The target is subunit C of excinuclease ABC from cyanobacteria (Cyanophyceae), a DNA repair protein, or possibly just one domain of it.

Target sequence: MQLEEEAQTILNRLSLMPFDECYPLSREFRNMPAVGGLYAVRHRAEGILYIGLAVSLRRRFRDNGHKAFFWAFLDCYSPFDIRIAVELLTIQSFREGDRLETLMIRSAQPRYNVRKKREE

Starting minibinder: MSENETEEERRRRKEEYRKRAIAGLRRWIAMVDAFEVDSPEEKELAEEIRGYLEDQLEEALAQ

The site on the target combines a hydrophobic surface, including L25, F69, F70, F73, P79 and F80, with polar stretches around S26, R27 and R30 and from R62 to G65. The binder meets it with two helices and a loop. All structures and outcomes here are computed predictions, and none comes from an assay. Each trial is compared with the parent, the best design so far.

Suppose someone swaps in E48->S, in the binder's second helix. Would that be an upgrade for binding?

Result: Yes, a predicted upgrade. The glutamate hydrogen-bonds to target S26 and the backbone of target R27, whereas serine bonds to the backbone of target L25. Binder R27 also loses its bond to the backbone of target F73. A short hydroxyl side chain may fit this target loop comfortably in the present setting. S48 is carried forward.

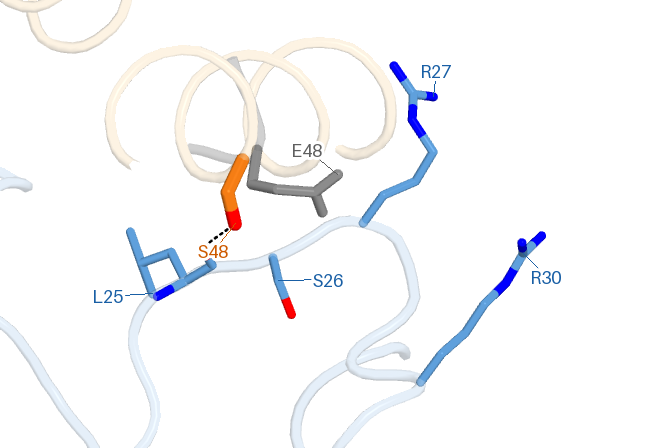
E48->S beside target L25, S26, R27 and R30, with the old side chain gray, the new one orange and the target's residues blue. Only one of the repeated predictions is pictured each time, with dashes for its possible hydrogen bonds; the text goes by what most predictions agree on, which may be fewer bonds.

Would you expect F35->Y, in the loop, to help this binder engage the target?

Result: Yes, it is predicted to help. Either ring rests against target F80, and binder S48 now also lies against target S26. The added hydroxyl finds no evident partner on the target, so the contacts explain little of the gain. Y35 joins the parent.

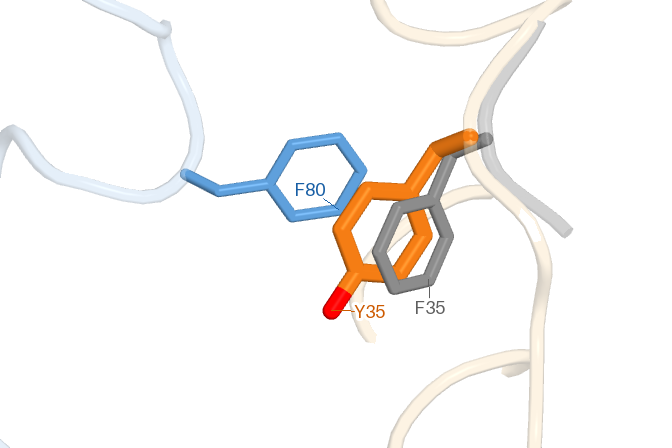
F35->Y beside target F80.

Is the combination of M1->N at the N-terminus, R20->L in the first helix, and G51->Y and Q56->D in the second a gain or a loss for binding?

Result: Seemingly a large loss, as modelled. Binder Q56 hydrogen-bonds to the backbone of target R62 and G65, while aspartate, shorter and lacking a donor, only grazes target N64. Binder L20 gives up target F70, Y51 leans on target R27, and position 1 loses a faint contact. The missing bonds may matter, but no edit is isolated. The parent stays.

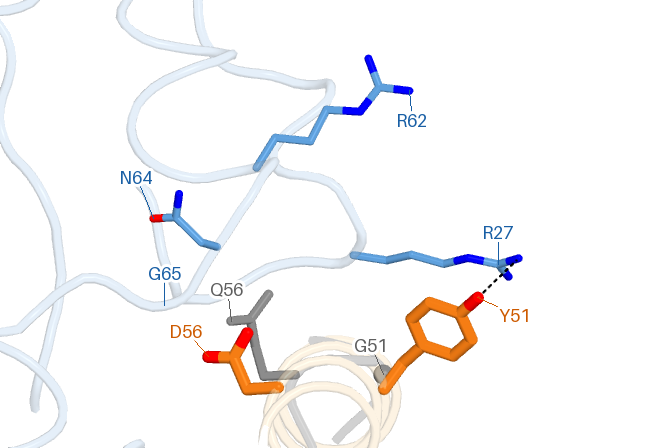
Q56->D and G51->Y with target R27, R62, N64 and G65.

Does Y52->N, in the second helix, do anything to binding at all?

Result: Yes, it greatly weakens predicted binding. The tyrosine nestles against target L25, S26, F29 and F69 and hydrogen-bonds to the backbone of target F61. Asparagine reaches only target L25 through R27, and binder I49 slips off target P79. New backbone bonds apparently cannot replace a ring among the target's phenylalanines. Y52 remains.

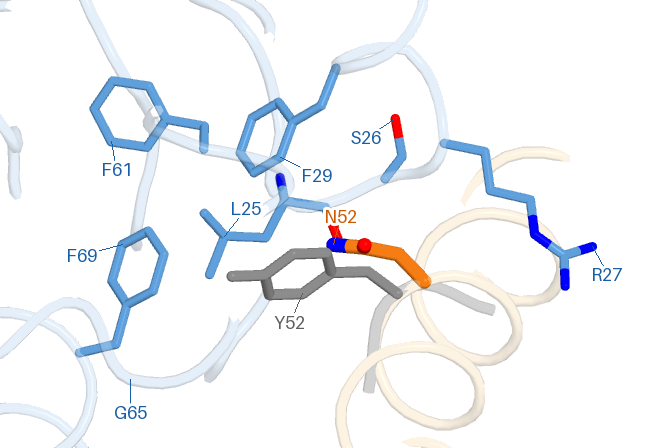
Y52->N with target L25, S26, R27, F29, F61 and F69.

Do A21->K, L25->M and M31->F in the first helix, with I49->H in the second, favour binding or disfavour it?

Result: They strongly disfavour it in the prediction. The variant cannot be placed reliably on the target. In the parent, binder L25 meets target F73, M31 meets target S78 and P79, and I49 meets target L25, P79 and F80. Polar histidine, or lysine near target F70, may suit these oily surroundings poorly. None is kept.

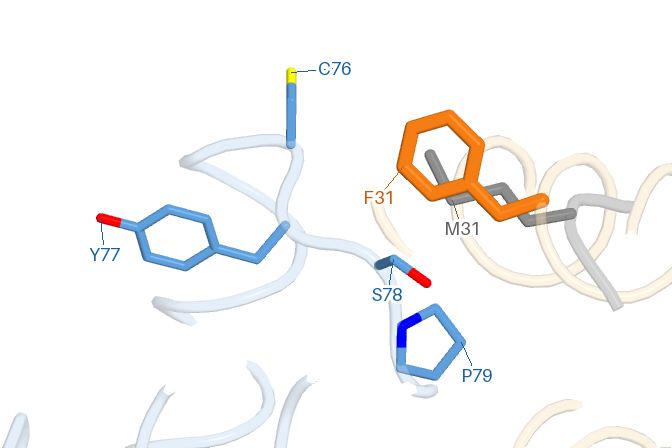
M31->F with target C76, Y77, S78 and P79.

Suppose we swap in E59->K, late in the second helix. Is that an upgrade?

Result: No, more of a wash in the calculation. The glutamate hydrogen-bonds to the backbone of target N64, and lysine to that of target R62. Binder Y17 gains target K67 while binder S48 loses its packing against target S26. These exchanges seem to balance despite the reversed charge, and the parent keeps E59.

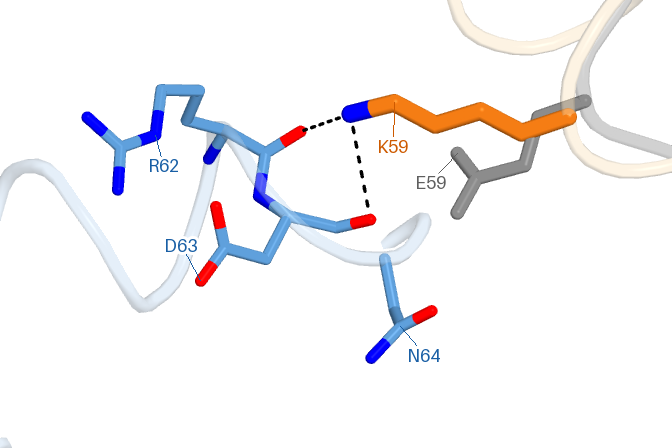
E59->K with target R62, D63 and N64.

Would you expect L25->Y and R27->E in the binder's first helix, with L53->F and E59->L in its second, to help engagement?

Result: No, they are predicted to hinder it severely. Binder position 25 leaves target F73, position 59 loses its bond to target N64, and binder W28 loses target I82. Binder E27 does settle against target F73, and F53 against target L25 and F69, but this apparently falls short. No single cause can be assigned, and the parent stands.

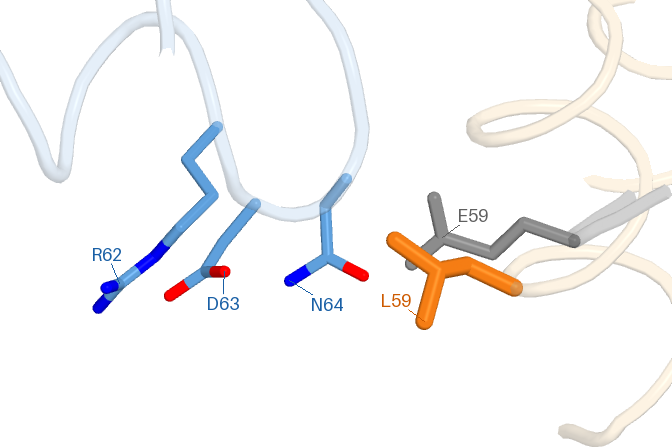
E59->L with target R62, D63 and N64.

In your view, are R20->K and G24->R in the first helix, plus Y52->V and L53->R in the second, a gain or a loss?

Result: A large predicted loss. No dependable bound arrangement emerges, so the new contacts are unknown. Valine removes the ring of binder Y52, and the arginines may crowd target F73 and L25, which the old residues only skim. The edits are dropped.

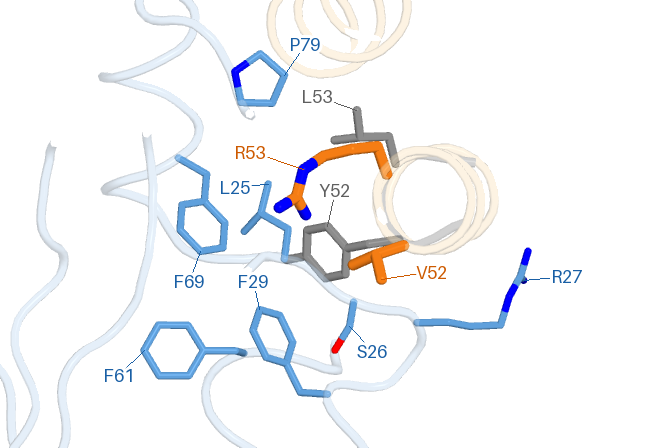
Y52->V and L53->R laid onto the parent's pose, with target L25, F29, F61 and F69.

Does E59->Q do anything to binding at all?

Result: Not really, it is computed to be neutral. Glutamine keeps a bond to the backbone of target N64 and adds one to that of target R62, while binder S48 loses its packing against target S26. This position seems tolerant of long polar side chains, whatever their charge. The parent is unchanged.

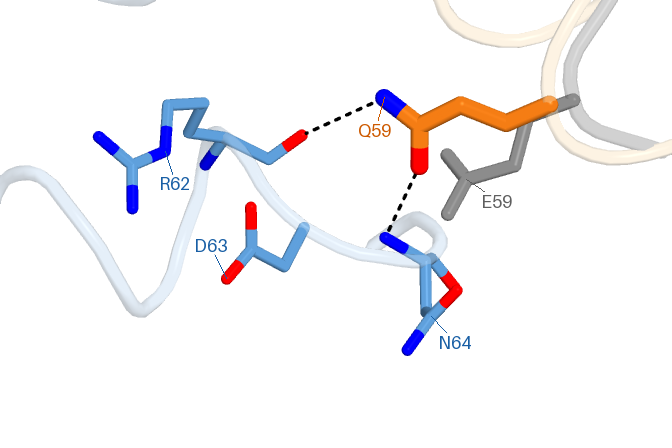
E59->Q with target R62, D63 and N64.

Do A21->V and M31->G in the first helix, with Y52->F and D55->E in the second, favour binding or disfavour it?

Result: They heavily disfavour modelled binding. Binder G31 has no side chain to offer target S78 and P79, and F52 retains the ring contacts but lacks the hydroxyl for the backbone of target F61. Binder V21 gains target F70, and E55 preserves the salt bridge to target R27. Glycine may also loosen the helix, though the causes cannot be separated. The parent stays.

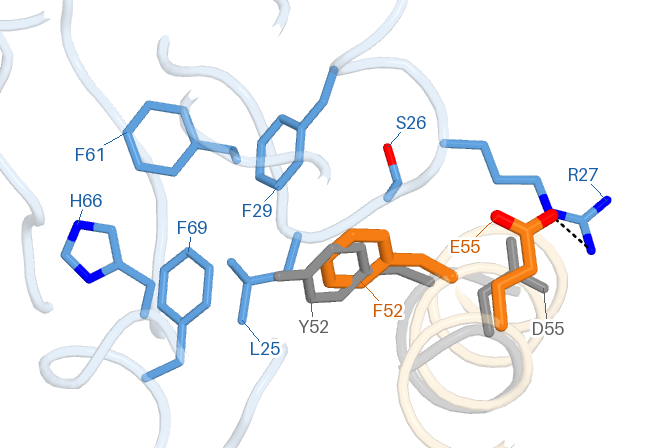
Y52->F and D55->E with target L25, R27, F29, F61 and F69.

Suppose someone makes G51->A alone. Would that be an upgrade?

Result: No, a predicted downgrade. The new methyl touches target R27, but binder S48 loses its hold on target L25 and S26, and binder L45 parts from target F80. The added bulk may nudge the second helix away from the fit that serine prefers. G51 stays in the parent.

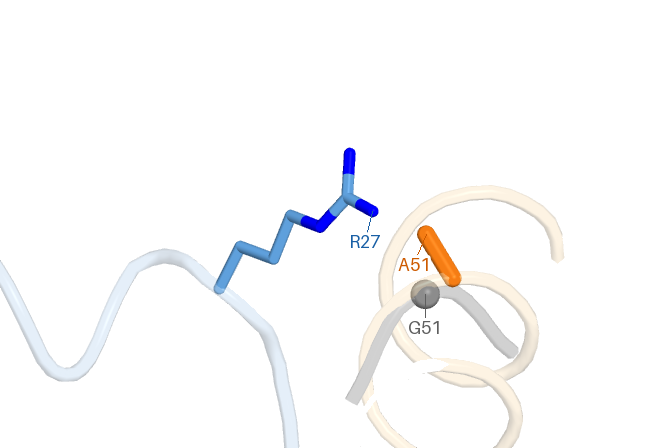
G51->A beside target R27.

Would you expect A46->I, in the second helix, to help the binder engage?

Result: No, it is expected to hinder engagement greatly. Both residues touch target F80, but with isoleucine the neighbouring binder L45 no longer does, and binder S48 trades packing against target S26 for a hydrogen bond. The space probably suits a small side chain better than a branched one. A46 is retained.

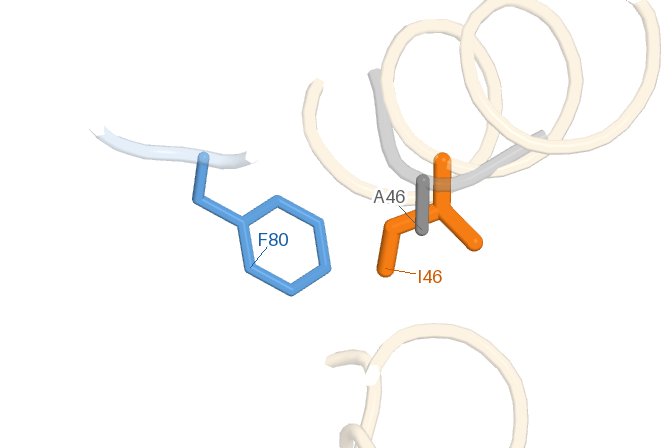
A46->I beside target F80.

Would you call M1->L, together with I49->V, Y52->I and D55->T along the second helix, a gain or a loss?

Result: Seemingly a large loss, by the prediction. The variant's position on the target is uncertain. The edits shorten binder I49, remove the Y52 ring and take away the charge that pairs D55 with target R27, any of which could contribute. None carries forward.

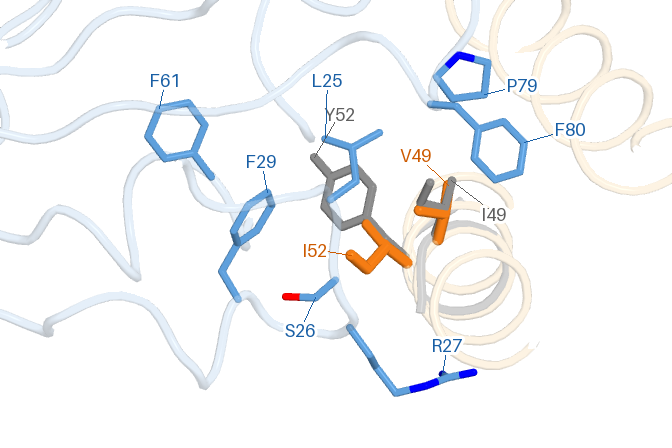
Y52->I and I49->V laid onto the parent's pose, with target L25, F29, F61, P79 and F80.

Do M31->L, Y35->F, Y52->Q and E59->M, spread over both helices and the loop, do anything to binding?

Result: Yes, they sharply weaken predicted binding. Again there is no trustworthy complex to inspect. Losing the binder's Y52 ring is a plausible cause, given the asparagine result, and Y35->F undoes an earlier gain, but their shares are unknown. The parent holds.

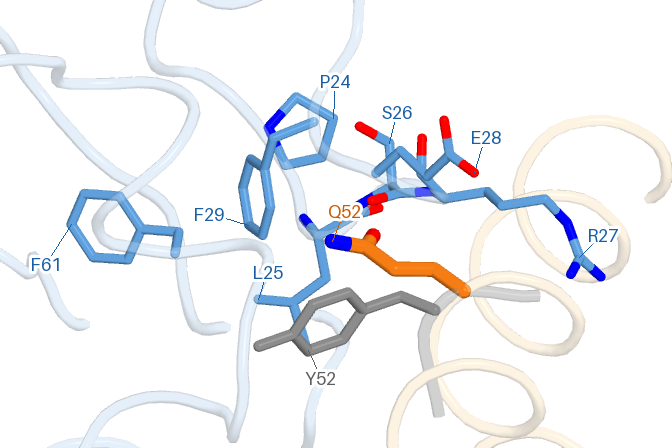
Y52->Q laid onto the parent's pose, with target L25, S26, R27, F29 and F61.

Does I49->A favour binding or disfavour it?

Result: It strongly disfavours computed binding. Isoleucine spans target L25, P79 and F80, whereas alanine merely brushes target L25. That probably leaves a hollow in the hydrophobic interface, which fresh contacts from binder A21, W28 and S48 do not offset. I49 stays.

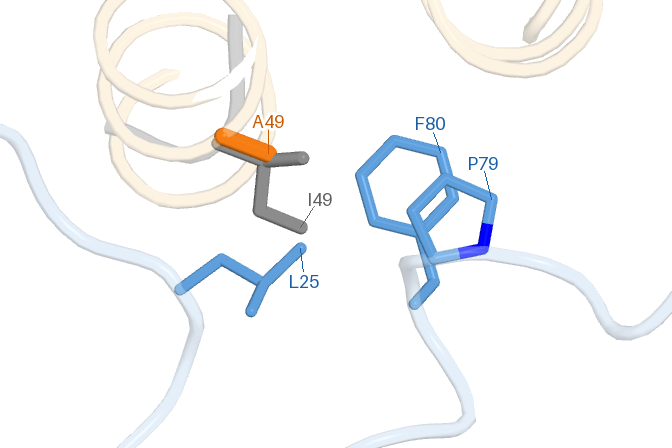
I49->A with target L25, P79 and F80.

Suppose we combine G24->A and V32->L in the first helix with S48->E and G51->A in the second. Is that an upgrade?

Result: No, a large predicted downgrade. Binder E48 forms a salt bridge with target R30, while A24, L32 and A51 lie against target F73, F80 and R27 respectively. Yet binder M31 loses target P79, and binder E54 its salt bridge to target R27. Extra bulk on the first helix may disturb its seating. The set is discarded.

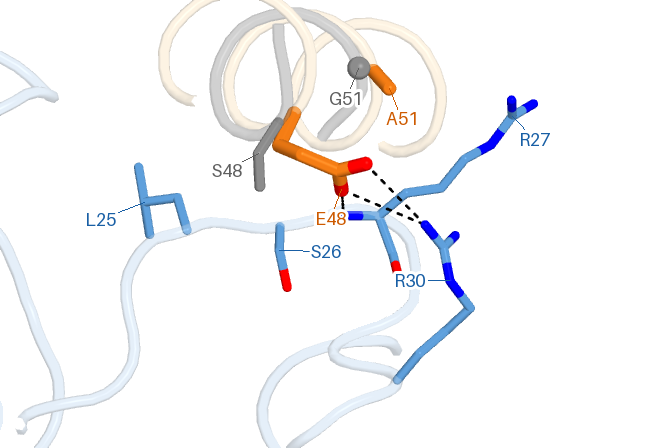
S48->E and G51->A with target L25, S26, R27 and R30.

Would you expect R20->E in the first helix, with S48->E, G51->A and E59->Q in the second, to help engagement?

Result: Yes, they are predicted to help. Binder E48 now forms salt bridges with target R27 and R30 and hydrogen-bonds to the backbone of target R27, the arginine that binder A51 rests against. Binder E20 still touches target F70, and Q59 bonds to the backbone of target R62. Binder L45, E54 and D55 give up some contact.

Alone, G51->A hurts and E59->Q is neutral, and serine earlier beats glutamate at 48, so these effects seem to depend on context. E48 and A51 may cooperate, but they also appear in the previous trial, and R20->E is never tested alone. All four edits enter the parent.

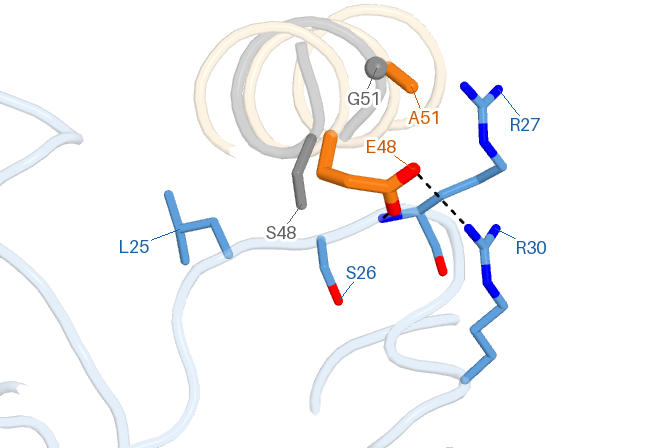
S48->E and G51->A with target L25, S26, R27 and R30.

Are E41->R, A51->G, Q59->E and A60->V, all in the second helix, a gain or a loss?

Result: A loss, as modelled. Binder positions 41 and 60 make no lasting contact before or after. Binder G51 scarcely reaches target R27, E48 loses its salt bridge to that arginine although D55 gains one, and position 59 loses its bond to target R62. This fits the idea that A51 supports E48, without proving it. The parent is kept.

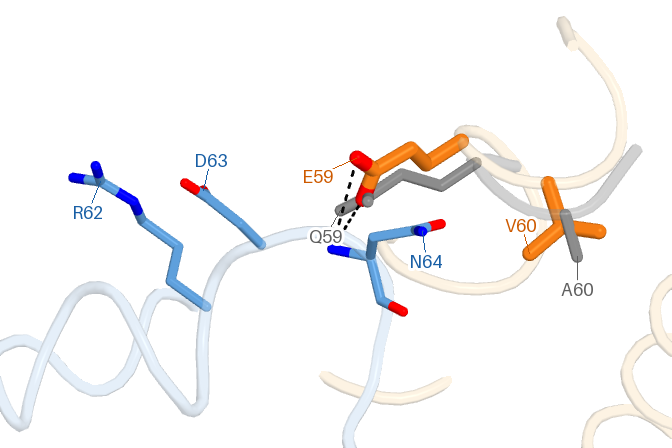
Q59->E and A60->V with target R62, D63 and N64.

The best design overall carries R20->E, F35->Y, G51->A and E59->Q, with position 48 back at its original glutamate. It is predicted to bind far better than the start, and its interface is modelled with confidence.

Final sequence: MSENETEEERRRRKEEYRKEAIAGLRRWIAMVDAYEVDSPEEKELAEEIRAYLEDQLEQALAQ

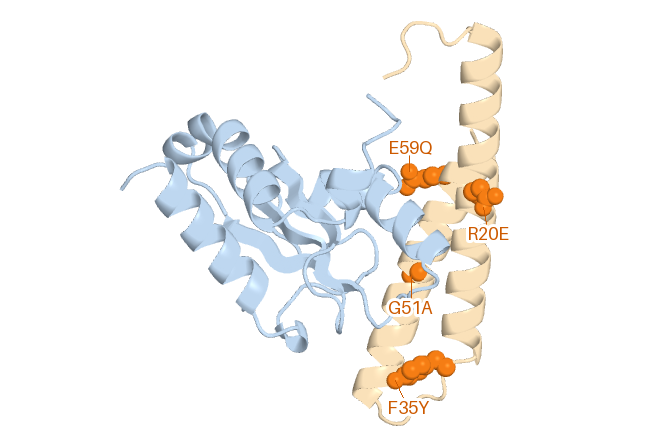
The final complex, with the target pale blue, the binder pale orange and side chains that differ from the start as orange spheres.

So what does this target want from a binder? The predictions favour a hydrophobic centre, with a full-sized aliphatic I49 against target L25, P79 and F80, and Y52 offering its ring to target F29 and F69 and its hydroxyl to the target backbone. Binder W28 also sits extensively on this surface, though no trial tests it. Beside target F80, the predictions prefer tyrosine to phenylalanine at binder position 35 and a small alanine at 46.

At the polar edge, they favour binder E48 facing target R27 and R30 when accompanied by A51, E20 and Q59, while serine does better at 48 in the starting context. Binder position 59 accepts glutamate, lysine or glutamine. The predictions argue against shrinking I49, removing the Y52 ring, enlarging A46 or adding A51 alone beside S48. Less certainly, since the evidence comes from combined edits, they also discourage disturbing binder M31 and Q56 or crowding the first helix against the target.